A histidine on a loop of an actinomycete antibiotic biosynthesis monooxygenase lay near the middle of the site covered by a nanobody. On one side of it was a hollow lined with aromatic and aliphatic side chains, and on the other a helical stretch bearing a glutamate, a phenylalanine and an arginine.

The target sequence was: MFIVANELVVDEMNQAQFESAFAQSMRATLPGVPGLLRASLLAPRETGHGYVSTLEFESEDAYRAYLESSAFRAAHPWPGRVPLVSSSLSTYSVHTDLTGGDLAAPGE

The starting nanobody was: QVQLQESGGGLVQPGGSLRLSCAASGDISRIAFLGWYRQSPGKQRELVATITSSGRTDHVYSVKGRFTISRENAKNAWYLQMNSLKPEDTGVYYCHAAYSYWGGSWGQGTQVTVSS

Co-folded model of the target and the binder:
């Protein structure tokens, strides 16, 4: 599993418009992307922190194919897009993953 | 970060030609596609053409057959060859490099004026 995290810093005056436009872009362009397992926009809980967009792909190859796709181009330019102060991209391979049954108490 | 600088704009007569250049520096290996956009006075910025990292190009209908986007890998540069220019093509032309979902860089823009 391959995770793409994009930190998006947005001026306070633009945050409401950013949230609306970003969510609309997610709903319009991400459904049906091959190998995309989950997409989230994380809103900061603390003043001065940025938003985090996460995309979880089956593999790095699926992410690379997405970057060549019409779905990726359709997100650029997106109508109603709000200027960002900055963005920072990080990518991750999952090292250790505990889910579902791994987190259940024994004999429960 | 990717830094972009446009050049090659200017004043040209109808029917003339210009070649715009977009030079990139920084972490250019992450660029998934580059687009040329234009903004006419009083209008929104609009897409003109795109080229992917694999070399696939798309052009909007109004410029097909007249404009060609291309890439020169050795110079980390992209071009927009503009032929048969019309007064309607007047505007500020921007390059945009996309490298993540909603992540990208814009150049400062170069003015193209088509006037007799």
């Amino acid at each position: 599993m391959f995770i793409v995290a994009n930190e998006l810093v947005v001026d306070e005056m633009n945050q409401a418009q950013f949230e609306s436009a970003f969510a609309q872009s997610m709903r319009a362009t991400l459904p049906g992307v091959p190998g995309l397992l989950r997409a989230s926009l994380l809103a900061p809980r603390e003043t001065g922190h940025g938003y985090v967009s996460t995309l979880e792909f089956e593999s790095e190859d699926a992410y690379r194919a997405y970057l060549e796709s019409s779905a990726f181009r359709a997100a650029h330019p997106w109508p109603g897009r709000v200027p960002l102060v900055s963005s920072s991209l990080s990518t991750y391979s999952v090292h250790t993953d505990l889910t579902g049954g791994d987190l259940a108490a024994p004999g429960e | 970060q990717v830094q972009l600088q446009e050049s090659g704009g200017g004043l040209v007569q109808p029917g003339g030609s210009l070649r715009l250049s977009c030079a990139a520096s920084g972490d250019i290996s992450r660029i998934a596609f580059l687009g040329w956009y234009r903004q006419s006075p009083g209008k929104q910025r609009e897409l003109v053409a795109t080229i992917t990292s694999s070399g696939r190009t798309d052009h909007v209908y109004s410029v097909k057959g007249r404009f060609t986007i291309s890439r020169e890998n050795a110079k980390n540069a992209w071009y927009l060859q503009m032929n048969s220019l019309k007064p309607e093509d007047t505007g500020v032309y921007y390059c945009h490099a996309a490298y993540s979902y909603w992540g990208g860089s814009w150049g400062q823009g170069t003015q193209v004026t088509v006037s007799s």

Residues are numbered sequentially along each chain, without an antibody numbering scheme. All structures here were modelled, and every effect on binding was calculated rather than measured.

At the outset, the binder's CDR3 met that histidine, H76, and reached into the hollow with Y101 and W102. CDR1 rested against the target's L67 and F72, while CDR2 hydrogen-bonded to E68 and formed a salt bridge with R73.

The first design carried Y99->W in CDR3, and it came out ahead in the prediction. The tyrosine had only grazed the target's Y63, F72, S87 and L89. Tryptophan grazed these and L67 too, while the binder's W102 lost a backbone hydrogen bond to R81. The larger ring may have filled space better, but such light contacts do not clearly explain the gain. W99 was kept.

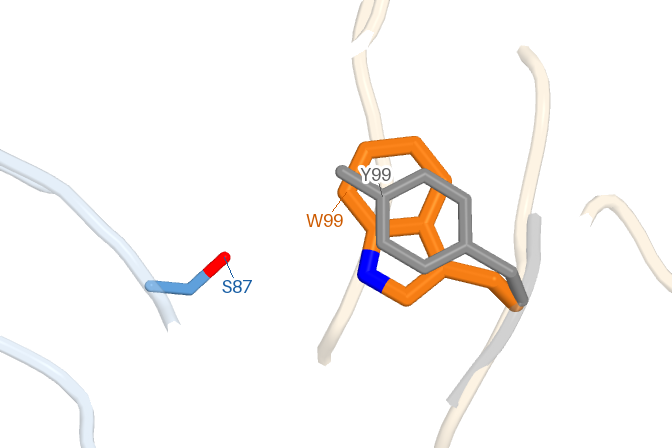
The Y99->W swap near the target's S87, with the old side chain gray, the new one orange and target residues blue. Dashes in these pictures mark polar contacts in a single prediction; some don't hold up in repeat predictions, and the text doesn't count them.

With Y101->S, also in CDR3, predicted affinity was far lower than for the best design so far. Tyrosine had nestled among the target's F22, M26, L30 and A75, hydrogen-bonding to S25 and the backbone of S25 and M26. The serine variant could not be placed reliably on the target. Serine retains a hydroxyl but has neither the ring nor the reach, which suggested that tyrosine served as an anchor.

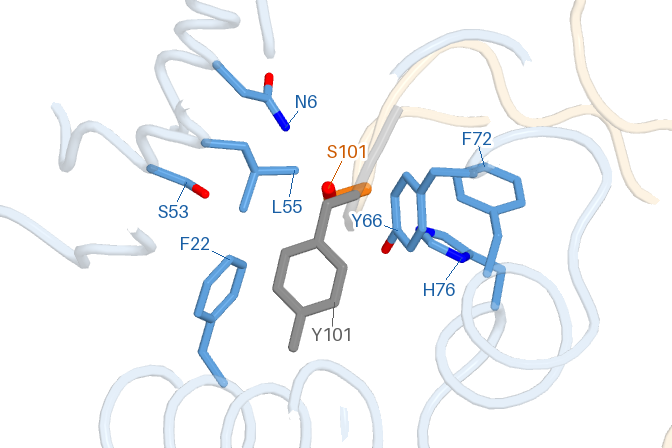
Y101->S, shown with the target's N6, F22, S53, L55, Y66, F72 and H76.

The CDR1 swap A32->S was disfavored by the calculation. Alanine's methyl group had touched the target's L67 and F72, whereas serine kept only L67. The binder's W102 regained its bond to R81, but that did not compensate. A hydroxyl was probably a poor match for this nonpolar patch.

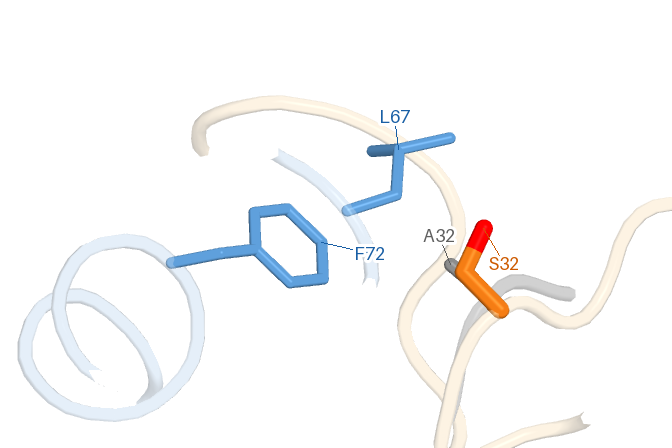
A32->S beside the target's L67 and F72.

When S100->Y, Y101->W and W102->V were made together in CDR3, computed binding went down sharply. S100 had hydrogen-bonded to the target's N6 and H76, Y101 had occupied the hollow, and W102 had lain against F18, A21, F22, S25 and W78. No dependable binding geometry emerged afterward. Enlarging two side chains and shrinking their neighbor plausibly spoiled the loop's fit, though no single swap could be blamed.

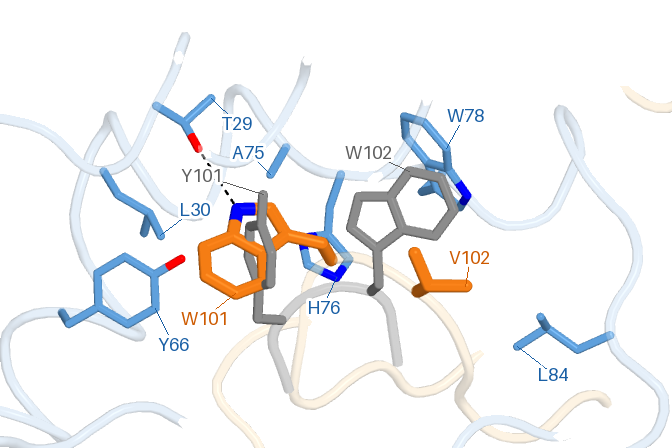
Y101->W and W102->V amid the target's T29, L30, Y66, A75, H76, W78 and L84.

A design combining R30->N in CDR1, S54->Y in CDR2 and Y101->Q in CDR3 was much less likely to bind, by the model. R30 had hydrogen-bonded to the backbone of the target's L89, and S54 to E68. The new complex was too uncertain for its contacts to be read. Glutamine offers polar groups but no aromatic face, so losing Y101 was a likely cause, although the other swaps may have contributed.

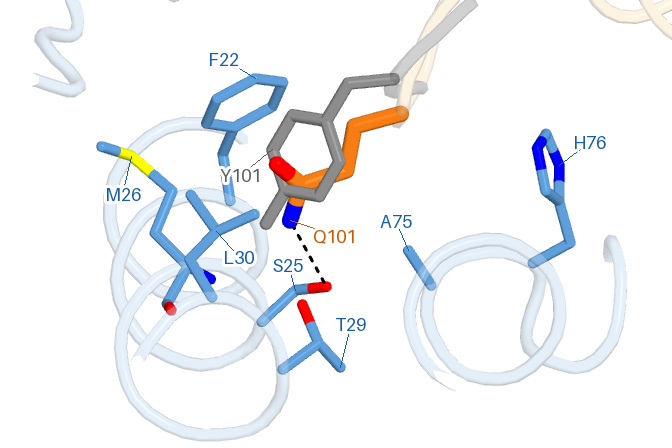
Y101->Q with the target's F22, S25, M26, T29, L30, A75 and H76.

S53->K in CDR2 left predicted affinity about the same. The binder's serine had hydrogen-bonded to the target's E68, which lysine merely brushed. Placing a positive charge near a glutamate therefore did not guarantee a salt bridge, and serine stayed.

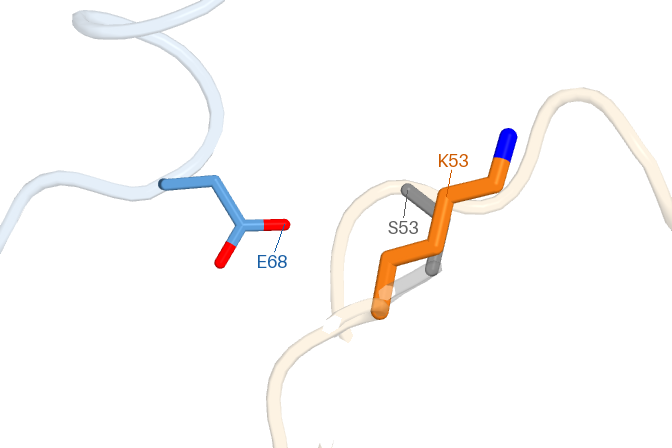
S53->K next to the target's E68.

After F33->Y in CDR1, the design came out behind in the prediction. Phenylalanine had leaned on the target's F72, R73 and H76. Tyrosine kept F72 and R73 but lost H76, and the binder's A32 parted from F72. The added hydroxyl gained no hydrogen bond and may have nudged the loop out of place.

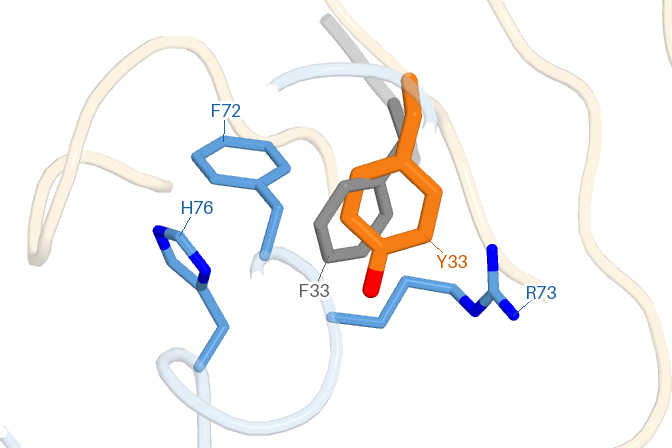
F33->Y facing the target's F72, R73 and H76.

At the same position, F33->L was favored by the calculation. Leucine also held F72 and R73 and gave up H76, so losing the histidine contact could hardly explain the tyrosine result alone. This time A32 stayed against F72. A compact, nonpolar side chain seemed to sit more comfortably here than a ring, and L33 joined W99 in the best design so far.

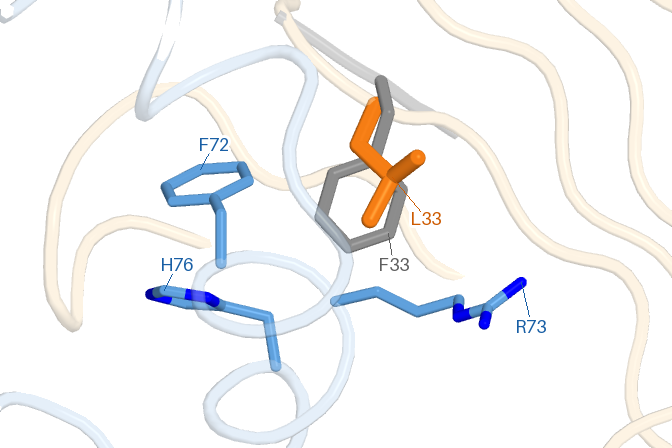
F33->L alongside the target's F72, R73 and H76.

Computed binding was essentially unchanged by G103->T in CDR3. Glycine had made only glancing contact with the target, whereas threonine formed a backbone hydrogen bond to R81. The binder's S100 gained a bond to Y63 and Y101 reached Y66 and H76, but W102 lost its bond to S25. The contacts shifted without a net benefit, and the swap was set aside.

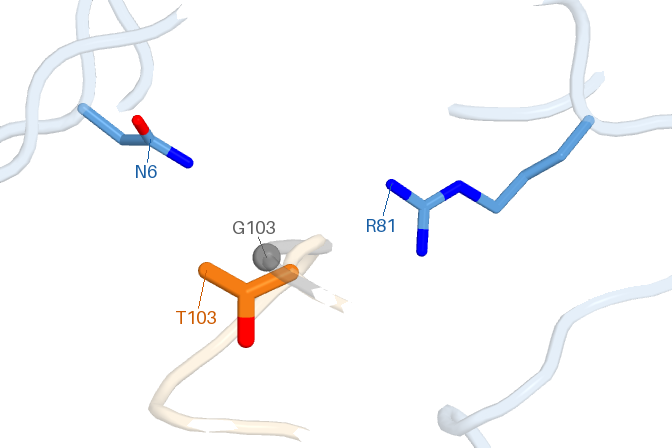
G103->T near the target's N6 and R81.

T52->H in CDR2 gave a lower predicted affinity. Threonine had both touched the target's E68 and hydrogen-bonded to it. Histidine still touched E68 but bonded to the backbone of L67 instead, and the binder's S53 and S54 lost their bonds to the glutamate as well. The bulkier ring apparently disrupted a whole cluster of small donors around the carboxylate.

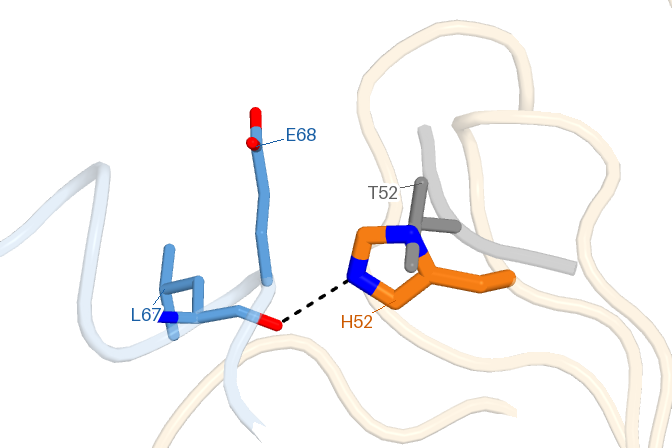
T52->H with the target's L67 and E68.

The next design joined T50->F and T52->Q in CDR2 with Y101->N in CDR3, and it fell far behind in the prediction. T50 had rested on the target's R73, T52 had bonded to E68, and Y101 had filled the hollow. The model could not settle on an arrangement for this variant. Its swaps could not be separated, but it again lacked the tyrosine and also altered the E68 cluster.

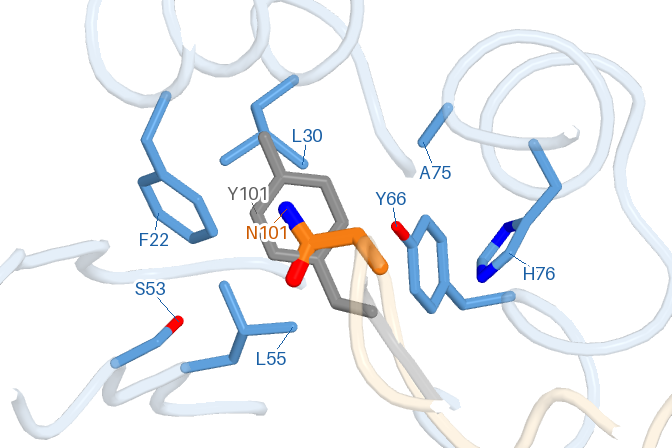
Y101->N among the target's F22, L30, S53, L55, Y66, A75 and H76.

With L33->V in CDR1, the nanobody was less likely to bind, by the model. Leucine had spanned the target's F72 and R73, while valine reached only F72. The binder's Y101 gained contacts with S25, which did not offset the loss. Valine was probably too short, so leucine looked like a useful middle size between it and the aromatic rings.

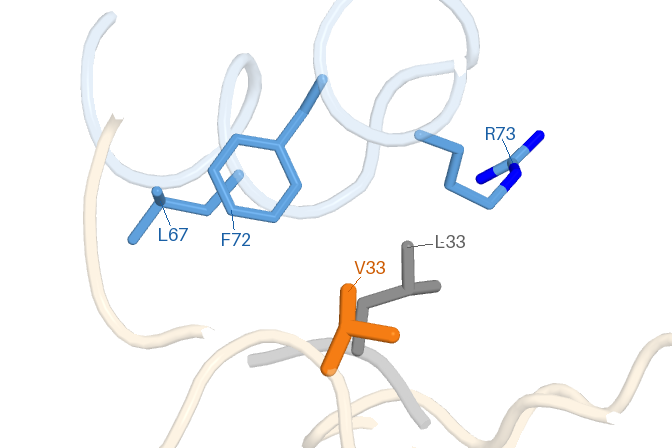
L33->V by the target's L67, F72 and R73.

Computed binding went up when S54->Y in CDR2 was combined with S100->G and G103->T in CDR3. Y54 traded serine's side-chain hydrogen bond for packing against the target's E68 and kept the backbone bond. G100 gave up N6 and L89 but still bonded to H76, and T103 bonded to R81 through its backbone. The binder's Y101 gained contact with H76 and W102 with L8, while bonds from R56 to E68 and from W102 to S25 disappeared.

Glycine may have let the aromatic pair settle more deeply, but the gain could be credited only to the combination. G103->T had made little difference alone, and the other two swaps were never isolated. All three were carried forward.

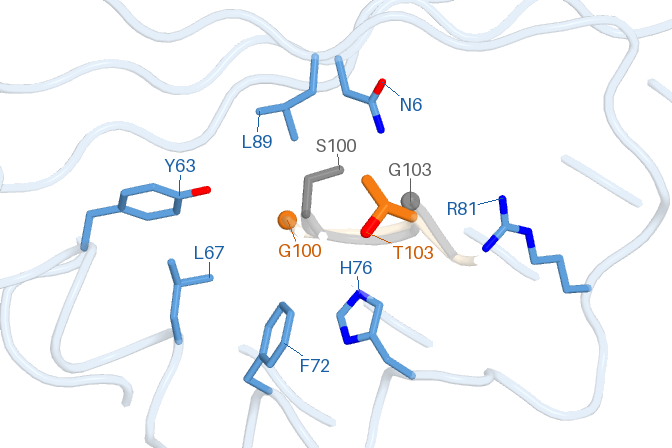
S100->G and G103->T with the target's N6, Y63, L67, F72, H76, R81 and L89.

The calculation rated R56->N in CDR2 about level with the best design so far. The binder's arginine had sat close to the like-charged R73 of the target. Asparagine removed that pairing and hydrogen-bonded to E68, so the contacts alone would have suggested a gain. Both effects may have been weakened by surrounding water, and R56 remained.

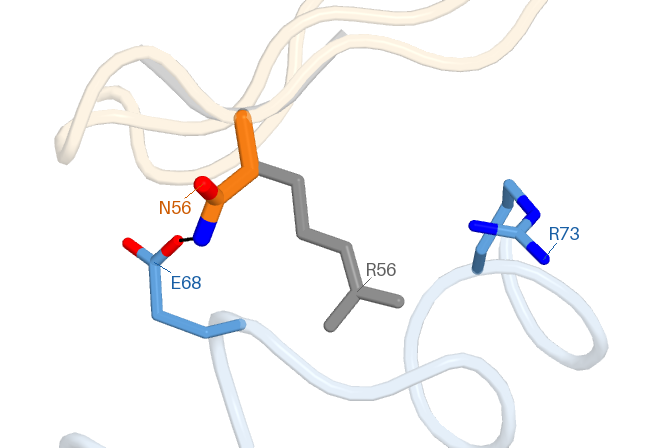
R56->N with the target's E68 and R73.

For L33->S, T52->Y and W102->F, spread across all three CDRs, predicted affinity was much lower. L33 had covered the target's F72 and R73, T52 had bonded to E68, and W102 had made broad contact from L8 and F18 to W78 and R81. The resulting model was unreliable. Each swap disturbed a different part of the interface, so the design did not show whether phenylalanine alone could replace the tryptophan.

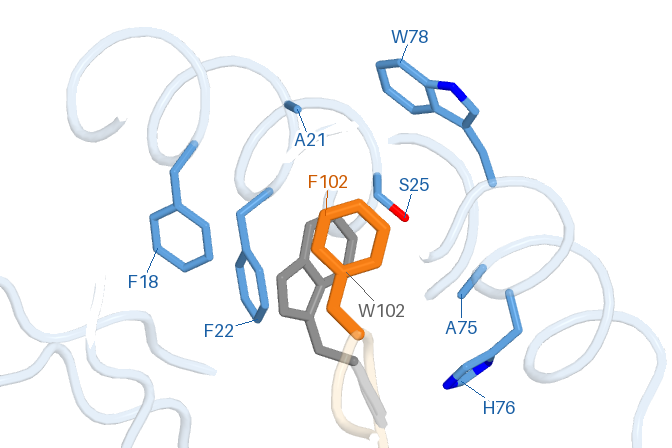
W102->F against the target's F18, A21, F22, S25, A75, H76 and W78.

A32->N in CDR1 was strongly disfavored by the calculation. Like serine before it, asparagine kept the target's L67 and lost F72. The binder's Y54 also lost its backbone bond to E68, although R56 gained a bond to that residue's backbone. Both polar replacements for alanine had thus fared poorly, the larger one more so, as expected of a tight, greasy spot.

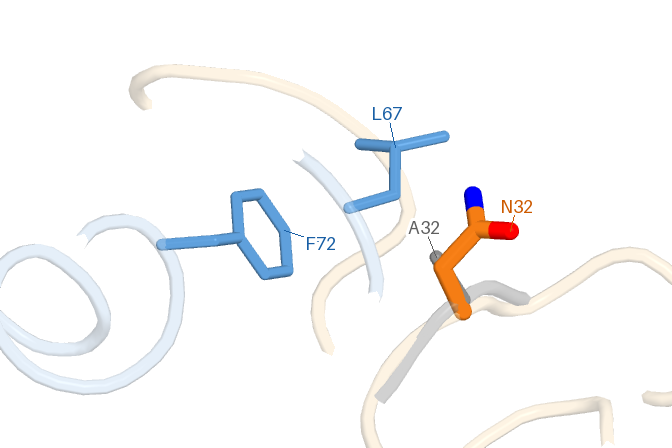
A32->N at the target's L67 and F72.

Making L33->F in CDR1 along with T52->V and D58->E in CDR2 sent computed binding far down. F33 still touched the target's F72 and R73, and E58 preserved the salt bridge to R73. Valine, shaped like threonine but lacking its hydroxyl, could not hydrogen-bond to E68. The binder's S53 and Y54 lost bonds to E68 too, Y54 picked up R64, and H96 left P77. A weakened E68 cluster was a plausible cause, though the design also undid the earlier leucine swap.

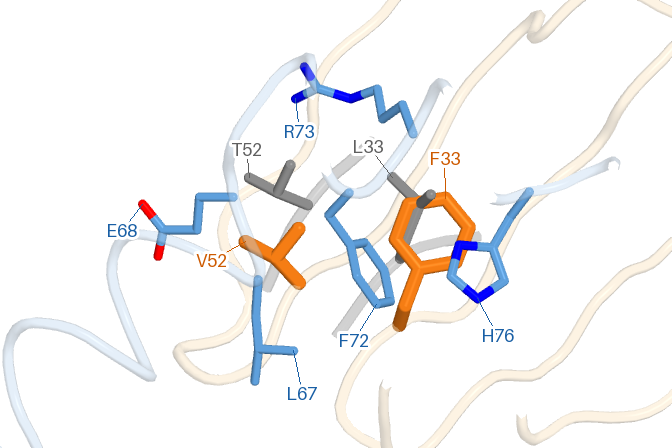
L33->F and T52->V with the target's L67, E68, F72, R73 and H76.

I28->V in CDR1 made no appreciable difference to the prediction. Neither side chain kept up any contact with the target, so trimming a methylene had little to act on. Isoleucine was retained.

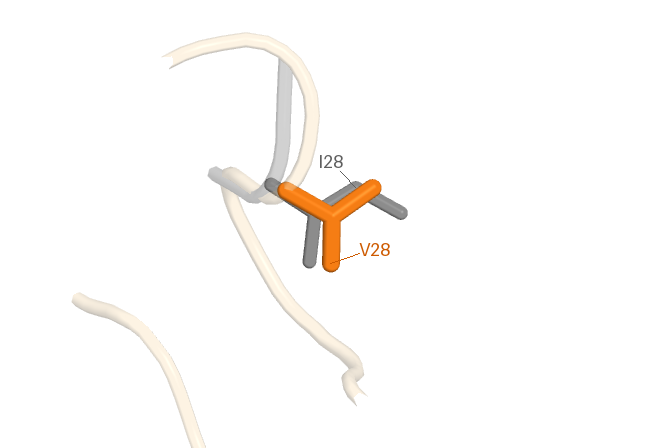
I28->V, with no target residue close enough to be drawn.

The best design overall carried F33->L, S54->Y, Y99->W, S100->G and G103->T. It came out far ahead of the starting nanobody in the prediction, and its interface was modelled with confidence.

Its sequence was: QVQLQESGGGLVQPGGSLRLSCAASGDISRIALLGWYRQSPGKQRELVATITSYGRTDHVYSVKGRFTISRENAKNAWYLQMNSLKPEDTGVYYCHAAWGYWTGSWGQGTQVTVSS

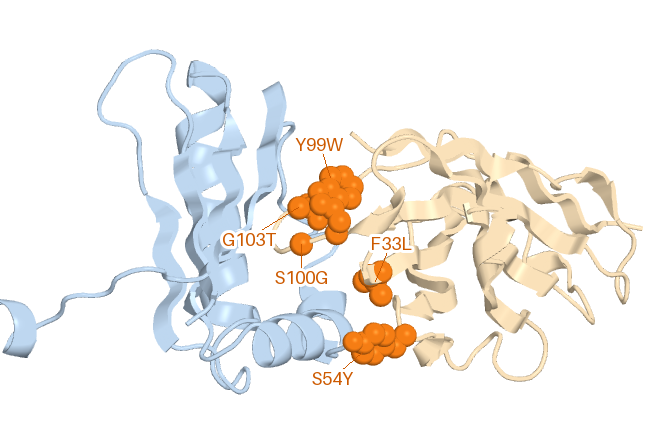
The final complex, with the target pale blue, the binder pale orange and side chains that differ from the start as orange spheres.

Above all, the predictions favored an aromatic pair in CDR3. The binder's Y101 filled the hollow around the target's F22, M26, L30, L55 and Y66 while hydrogen-bonding at S25 and M26, and W102 lay against L8, F18, F22 and W78. Every design that replaced either fell far behind, though only Y101 was changed on its own. Around them, backbone hydrogen bonds to N6, H76 and R81 held the loop. Tryptophan was preferred to tyrosine at binder position 99, and G100 and T103 were favored as a set with Y54.

On the target's L67, F72 and R73, the calculation preferred a small nonpolar alanine at binder position 32 and a medium-sized leucine at 33. At E68 it favored the small hydroxyl-bearing T52, supported by S53 and Y54, while an acidic residue at 58 paired with R73. The changes to avoid, by these predictions, were loss of the tyrosine at 101, polar side chains at 32, a ring or a shorter side chain at 33, and swaps at 52 that broke up the hydrogen bonds to E68.